User: How does a small protein grip a surface that mixes a strand's backbone hydrogen-bonding groups with nonpolar patches and polar side chains? My target is a bacterial FAS1-like dehydratase domain-containing protein, and the binder is a 68-residue minibinder.

Target: MATEEEITYDRSQLGVEHHIGTFPITREMILDFAKSTAETNPLYCDEEQARAFEYGSLIAPPTLCNIFVDGLKRPDIKLTFGDVGLFASQAIENVSPIRPGDTLEAKTYLKEVYEKTGRSGKMVFVVWETRFTNQHGDTAVFVRDSFVRRNNPKK

Starting binder: MRARAEAEYEEIDDDTVLVEIIVRISDRGDGSRSRERVKVVKFTVPYDDNFYLLLAILMQKAWREFLE

Predicted starting complex, target first:
């Protein structure tokens, strides 16, 4: 007989912003990231050509901010479910272009905790969102990471 | 113009995942309604603990195919 655990977690963390850091964006950072990810679009990898396009400058690839989210430490929300945790999904929303010379301030927050029942039983999803805001107060990017907690399959 | 990329992992077997990537580009409405273009790309790849780099590679590949 399978018994589902009641999910509990620190609900006071929902929406509470945690400052991650302030990240100056350089031309070299953009070019190096584009190279590391095999990007070929001139907007991201050729500054001279990029100047002739709509934005008038080199811009960061949509996924640049993953370098700032990688290794970020998130507060423990004291979730009482799941033997294992895995990365489940990511959403990246580009709101405005990121240019060399921008400085991005990053804040992360627990956006959502929800459960879903799959073939292997209950799963609990923990969603963190990080908002990157430039020096003018404009949102540049949202990065939303979802992690799944589940129990190991029973024998 | 707003651009969005989503990636979902689905385990296929012990060390392989299906990554479904949905790319959406929308612009501000012209006073009536938003327009959205959507591309869906799927990859079957070995699971990699360095998932942020893998995601960047796959999302940018899907993005390039969207623009073509």
């Amino acid at each position: 007989m399978a018994t589902e655990e009641e999910i509990t977690y620190d609900r006071s963390q929902l929406g509470v912003e945690h400052h991650i850091g302030t990240f100056p964006i350089t031309r070299e950072m953009i070019l190096d990231f584009a190279k590391s990810t095999a990007e070929t679009n001139p907007l991201y990898c050729d500054e001279e050509q990029a100047r002739a396009f709509e934005y008038g400058s080199l811009i960061a690839p949509p996924t640049l901010c993953n370098i700032f989210v990688d290794g970020l430490k998130r507060p423990d929300i004291k979730l009482t479910f799941g033997d294992v945790g895995l990365f489940a999904s990511q959403a990246i929303e580009n709101v405005s272009p990121i240019r060399p010379g921008d400085t991005l301030e990053a804040k992360t927050y627990l956006k959502e905790v929800y459960e879903k029942t799959g073939r292997s039983g209950k799963m609990v999803f923990v969603v963190w969102e990080t908002r990157f805001t430039n020096q003018h107060g404009d949102t540049a990017v949202f990065v939303r990471d979802s992690f799944v907690r589940r129990n190991n399959p029973k024998k | 113009m707003r651009a969005r990329a989503e990636a979902e992992y689905e385990e296929i077997d012990d060390d392989t995942v299906l990554v479904e990537i949905i790319v959406r580009i929308s612009d501000r409405g012209d006073g009536s309604r938003s327009r959205e273009r959507v591309k869906v790309v799927k990859f079957t790849v070995p699971y990699d603990d360095n998932f942020y780099l893998l995601l960047a590679i796959l999302m940018q590949k899907a993005w390039r195919e969207f623009l073509e």

Reply: It has to cover nonpolar surface while finding partners for the polar groups it buries. The starting binder pairs its first strand with target residues A88 to N94 and lays its helix across the neighboring surface. All structures and outcomes here are computed predictions, judged at the interface rather than measured. Each trial mutates the incumbent, the best design so far.

User: What do R4F and E8A in the strand and Q60L in the helix do in trial 1?

Reply: They are expected to reduce affinity sharply, so the starting design stays. Binder Q60 hydrogen bonds to target T37 and T63, which leucine's side chain cannot do. That is a plausible cost, but three residues change and the variant cannot be placed reliably.

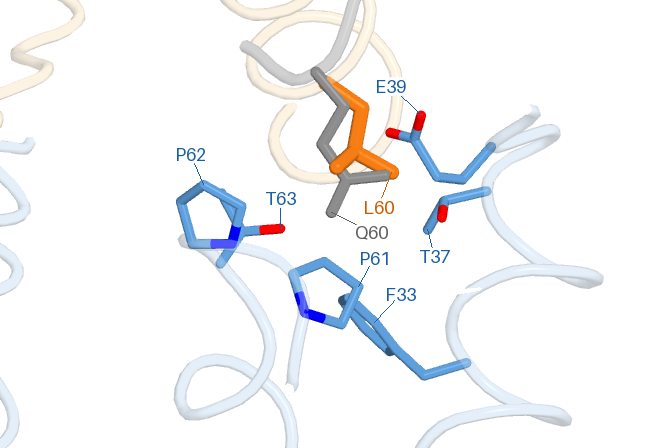
Q60L overlaid on the earlier pose, with the old side chain gray, the new one orange and target residues, including T37 and T63, blue. In every panel, a dashed line is a polar contact in that particular model; only those that persist from model to model count as bonds in the text.

User: Trial 2 makes Y52W, A56L and R64K along the helix.

Reply: This set is expected to reduce affinity and is dropped. Binder Y52 hydrogen bonds to target R74 and D145, while binder A56 rests against target F33. Larger side chains may fit poorly there, though the variant's pose is too uncertain to tell.

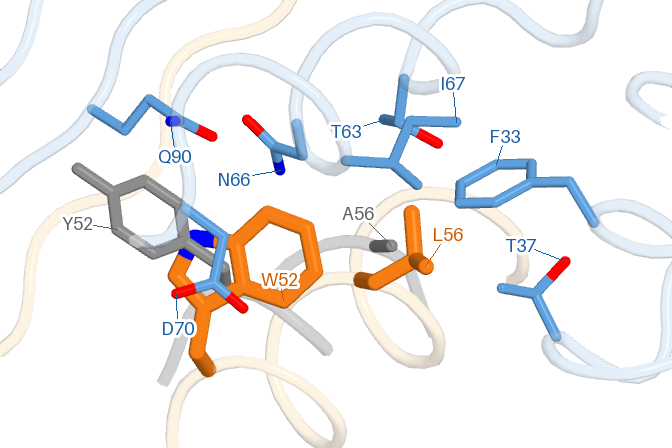
Y52W and A56L overlaid on the earlier pose, near target F33, N66 and D70.

User: And the strand mutations R2E and E11D in trial 3?

Reply: Predicted affinity is about unchanged, and neither is kept. Binder position 2 trades a salt bridge with target E93 for one with target R144, while the shorter D11 loses the bridge to target R150. The strand also slips by two residues, replacing old backbone bonds with new ones.

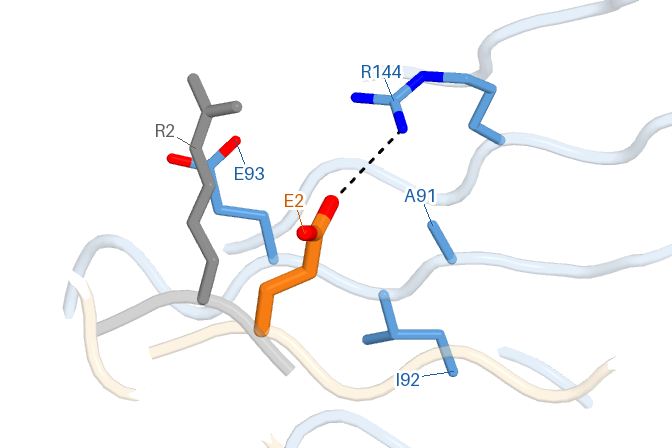
R2E near target E93 and R144, with the old binder overlaid on the new pose.

User: Trial 4 pairs A3S with Y52L.

Reply: Affinity is expected to stay level, so the incumbent remains. Binder S3 keeps the backbone bond to target N94. Binder L52 gives up tyrosine's hydrogen bonds but touches target D70 and F87, suggesting that those bonds are dispensable.

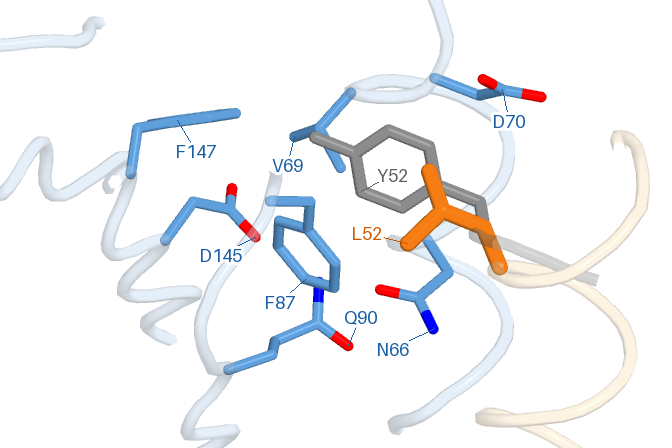
Y52L among target N66, D70, F87 and D145.

User: What about A56S and W63F, both helical, in trial 5?

Reply: The pair is expected to enhance affinity and joins the incumbent. Binder S56 still touches target F33 and adds a hydrogen bond to target N66, while binder F63 covers target P62 as tryptophan does. A small hydroxyl plausibly suits this partly polar spot, but either mutation could be responsible.

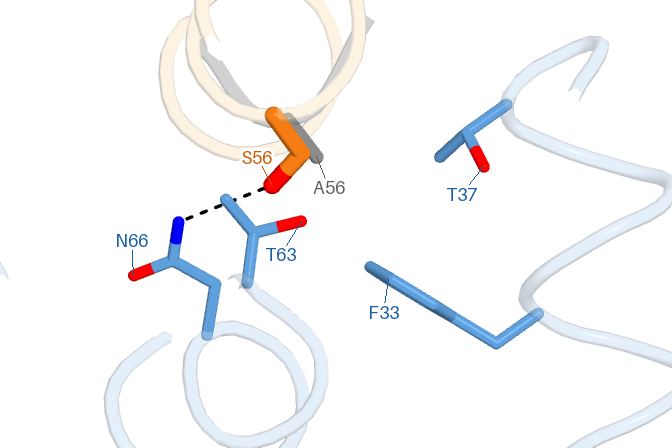
A56S beside target F33, T37, T63 and N66.

User: Trial 6 places N50F in a binder loop.

Reply: It is expected to reduce affinity and is discarded. The asparagine only grazes target D70, and phenylalanine finds no lasting partner. The strand pairing slips too, although the contacts do not explain why.

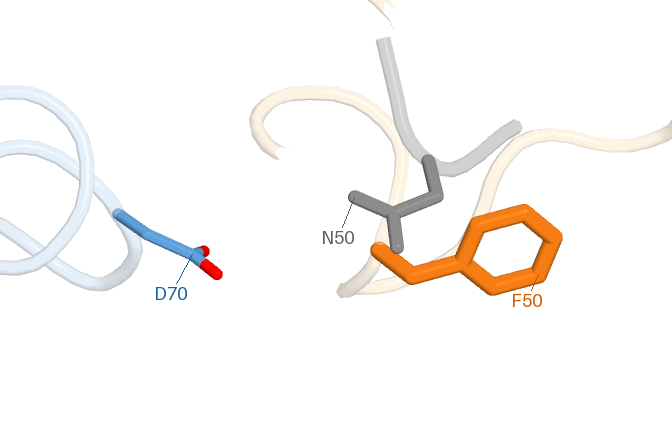
N50F with target D70.

User: Trial 7 combines A3M and A5F in the strand with D14P in a loop.

Reply: Together they are expected to enhance affinity greatly, and all three are carried forward. Both strand positions keep their backbone bonds and add side-chain packing, M3 against target N94 and F5 against target P62. Aromatic rings often sit well on proline, which may be the benefit here. Binder P14 makes no persistent contact, though an indirect contribution is possible.

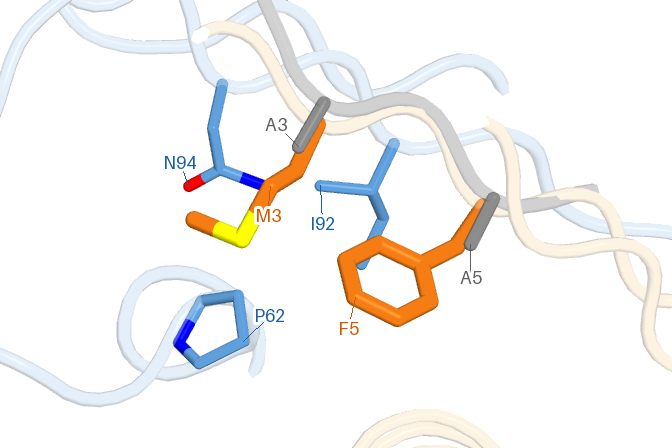
A5F and A3M with target P62, I92 and N94.

User: How do E8P and R64E fare in trial 8?

Reply: A large reduction in affinity is expected, so both are rejected. Binder E8 lies against target S89, which proline only brushes, and binder E64 loses arginine's salt bridge to target E39. Proline may distort the strand, and glutamate may be repelled by that acidic neighbor, but the effects cannot be separated.

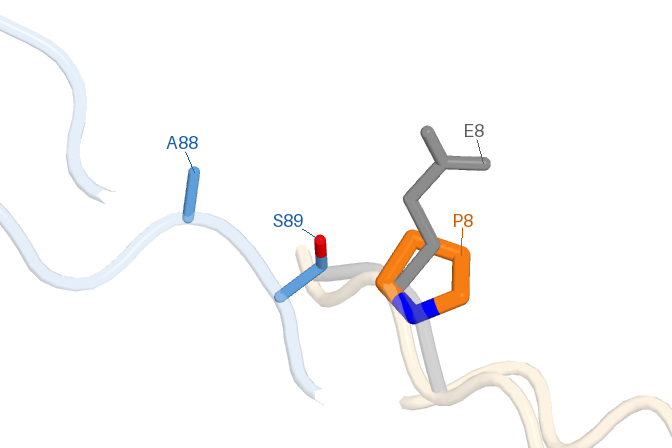
E8P beside target A88 and S89.

User: Trial 9 makes R64F alone.

Reply: No real change in affinity is expected, and arginine stays. Phenylalanine loses the bridge to target E39 and makes no stable contact of its own. Losing that bridge therefore seems insufficient to explain trial 8.

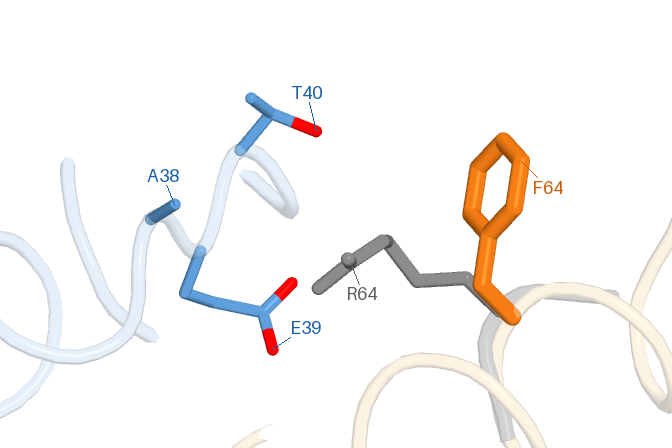
R64F near target A38, E39 and T40.

User: What does Y9F in the strand do in trial 10?

Reply: It leaves predicted affinity about the same and is not adopted. Either residue leans on target F87 and keeps the backbone bond to target A88, so the hydroxyl appears unnecessary.

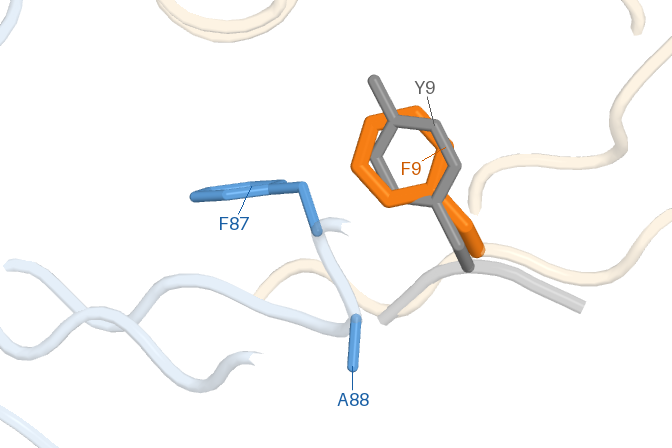
Y9F beside target F87 and A88.

User: Trial 11 introduces M3R and F5Q.

Reply: These are expected to reduce affinity steeply, and the incumbent stands. The pose moves, and both positions lose their packing along with their backbone bonds to target N94 and I92. Long polar side chains may be poor substitutes for nonpolar ones on this face of the strand.

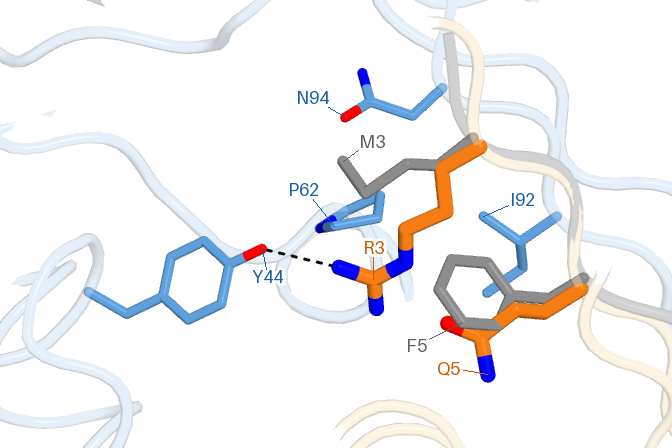
F5Q and M3R with target Y44, P62, I92 and N94.

User: And R2Y with F5H in trial 12?

Reply: Reduced affinity is expected, so neither is retained. Binder Y2 replaces the salt bridge to target E93 with a hydrogen bond and packing. Binder H5 keeps its backbone bond and still meets target P62, but with a more polar ring. Either exchange could be the cost.

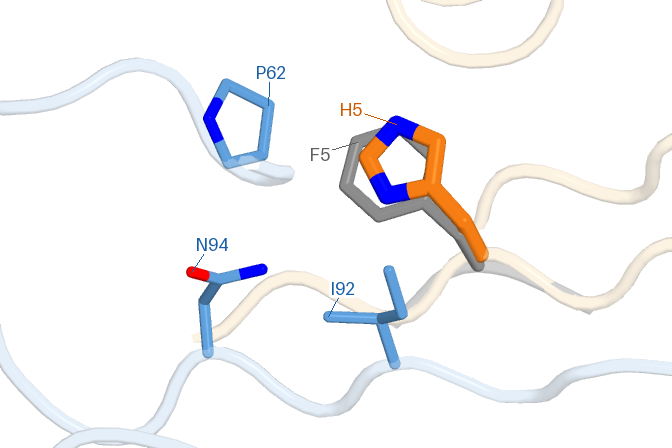
F5H with target P62, I92 and N94.

User: Trial 13 tries S56A and F63I.

Reply: This combination is expected to reduce affinity and is set aside. Alanine loses the side-chain hydrogen bond to target N66, and isoleucine touches target P62 without an aromatic face. That fits a useful role for serine, although, as in trial 5, binder position 63 changes with it.

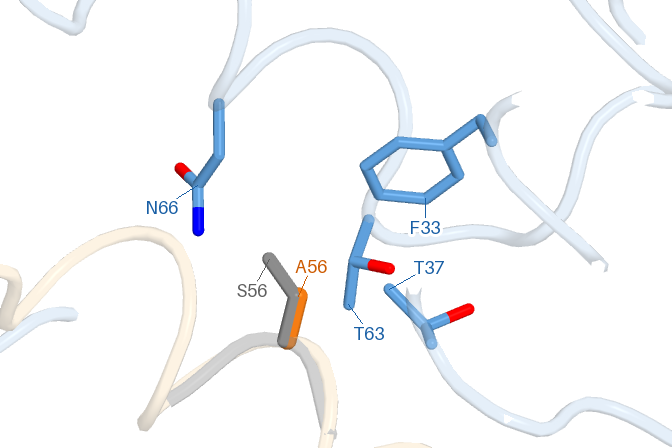
S56A among target F33, T37, T63 and N66.

User: What follows from reversing a strand charge with R4E in trial 14?

Reply: Predicted affinity holds steady, and the incumbent is unchanged. Arginine's packing against target E93 gives way to a salt bridge with target R144, and binder E11 gains one with target R119. Binder M3 and L55 lose some packing, perhaps offsetting those gains.

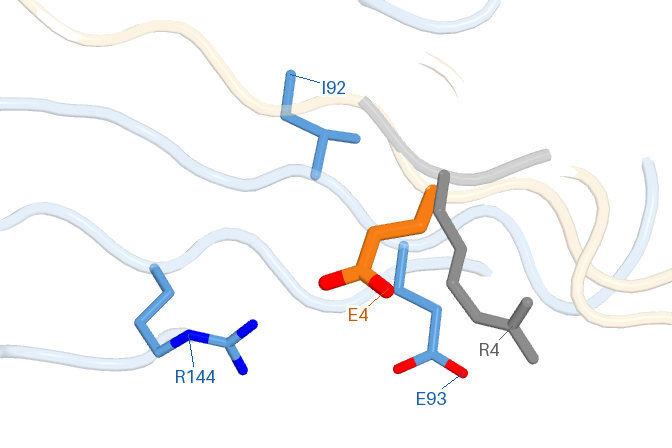
R4E near target I92, E93 and R144.

User: Trial 15 combines Y9F with the helix mutations F51Y and S56L.

Reply: They are expected to reduce affinity greatly, and none is kept. Binder F9 retains its contacts, and Y51 reaches target F147 as well as F87. Binder L56 touches target F33 but loses the bond to target N66, while other helix contacts with target T37, E39 and Q90 disappear. Since Y9F alone is neutral, crowding by leucine is a reasonable suspect, consistent with trial 2, but F51Y may share the blame.

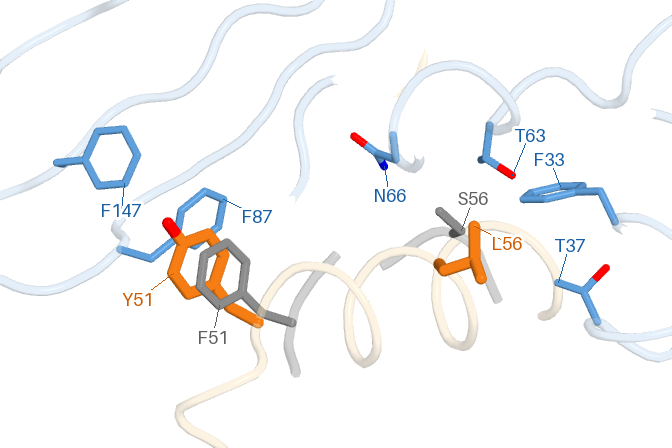
S56L and F51Y with target F33, N66, F87 and F147.

User: Trial 16 makes M3I.

Reply: This mutation is expected to enhance affinity and enters the incumbent. Isoleucine keeps the backbone pairing with target N94, exchanging methionine's packing there for another hydrogen bond through its backbone. Binder F5 now also packs against target T63 and I92. Beta-branched residues favor strands, so isoleucine may help seat this segment.

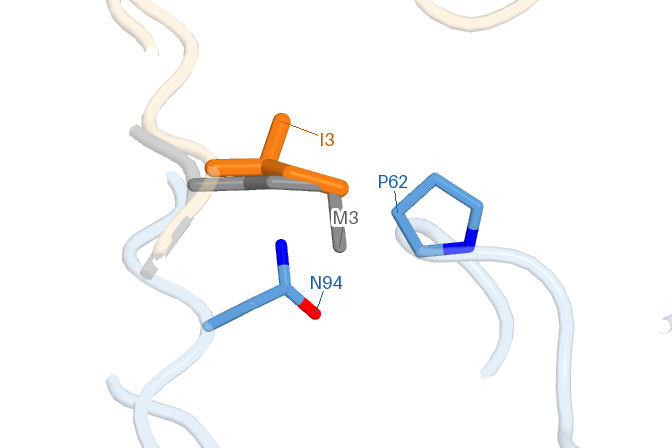
M3I with target P62 and N94.

User: Which design is best overall?

Reply: The design from trial 16, carrying A3I, A5F, D14P, A56S and W63F relative to the start. Together these are expected to enhance affinity greatly, and the interface is predicted with confidence.

Final binder: MRIRFEAEYEEIDPDTVLVEIIVRISDRGDGSRSRERVKVVKFTVPYDDNFYLLLSILMQKAFREFLE

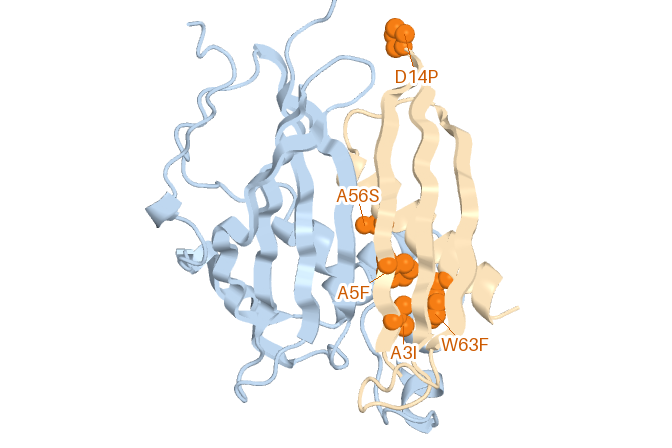
The whole final complex, with the target pale blue, the binder pale orange and side chains that differ from the start as orange spheres.

User: What does this target want from a binder?

Reply: The predictions favor a strand whose positions 3, 5, 7 and 9 pair with the backbone of target N94, I92, Q90 and A88. Isoleucine is preferred to methionine at binder position 3, and the best designs have phenylalanine at 5, over target P62. Either tyrosine or phenylalanine serves at 9.

On the binder helix, the favored combination is a small hydrogen-bonding serine at 56, facing target N66, and phenylalanine at 63. Binder F51, Y52, L55 and M59 supply packing, while Q60 bonds to target T37, E39 and T63, though none of these is tested alone. Peripheral salt bridges appear to matter less, since several can be swapped or lost with little predicted effect.

The predictions disfavor phenylalanine at binder position 50. With less certainty, because the mutations come in groups, they also argue against proline within the strand, arginine at 3, polar residues at 5, and leucine at 56 or 60.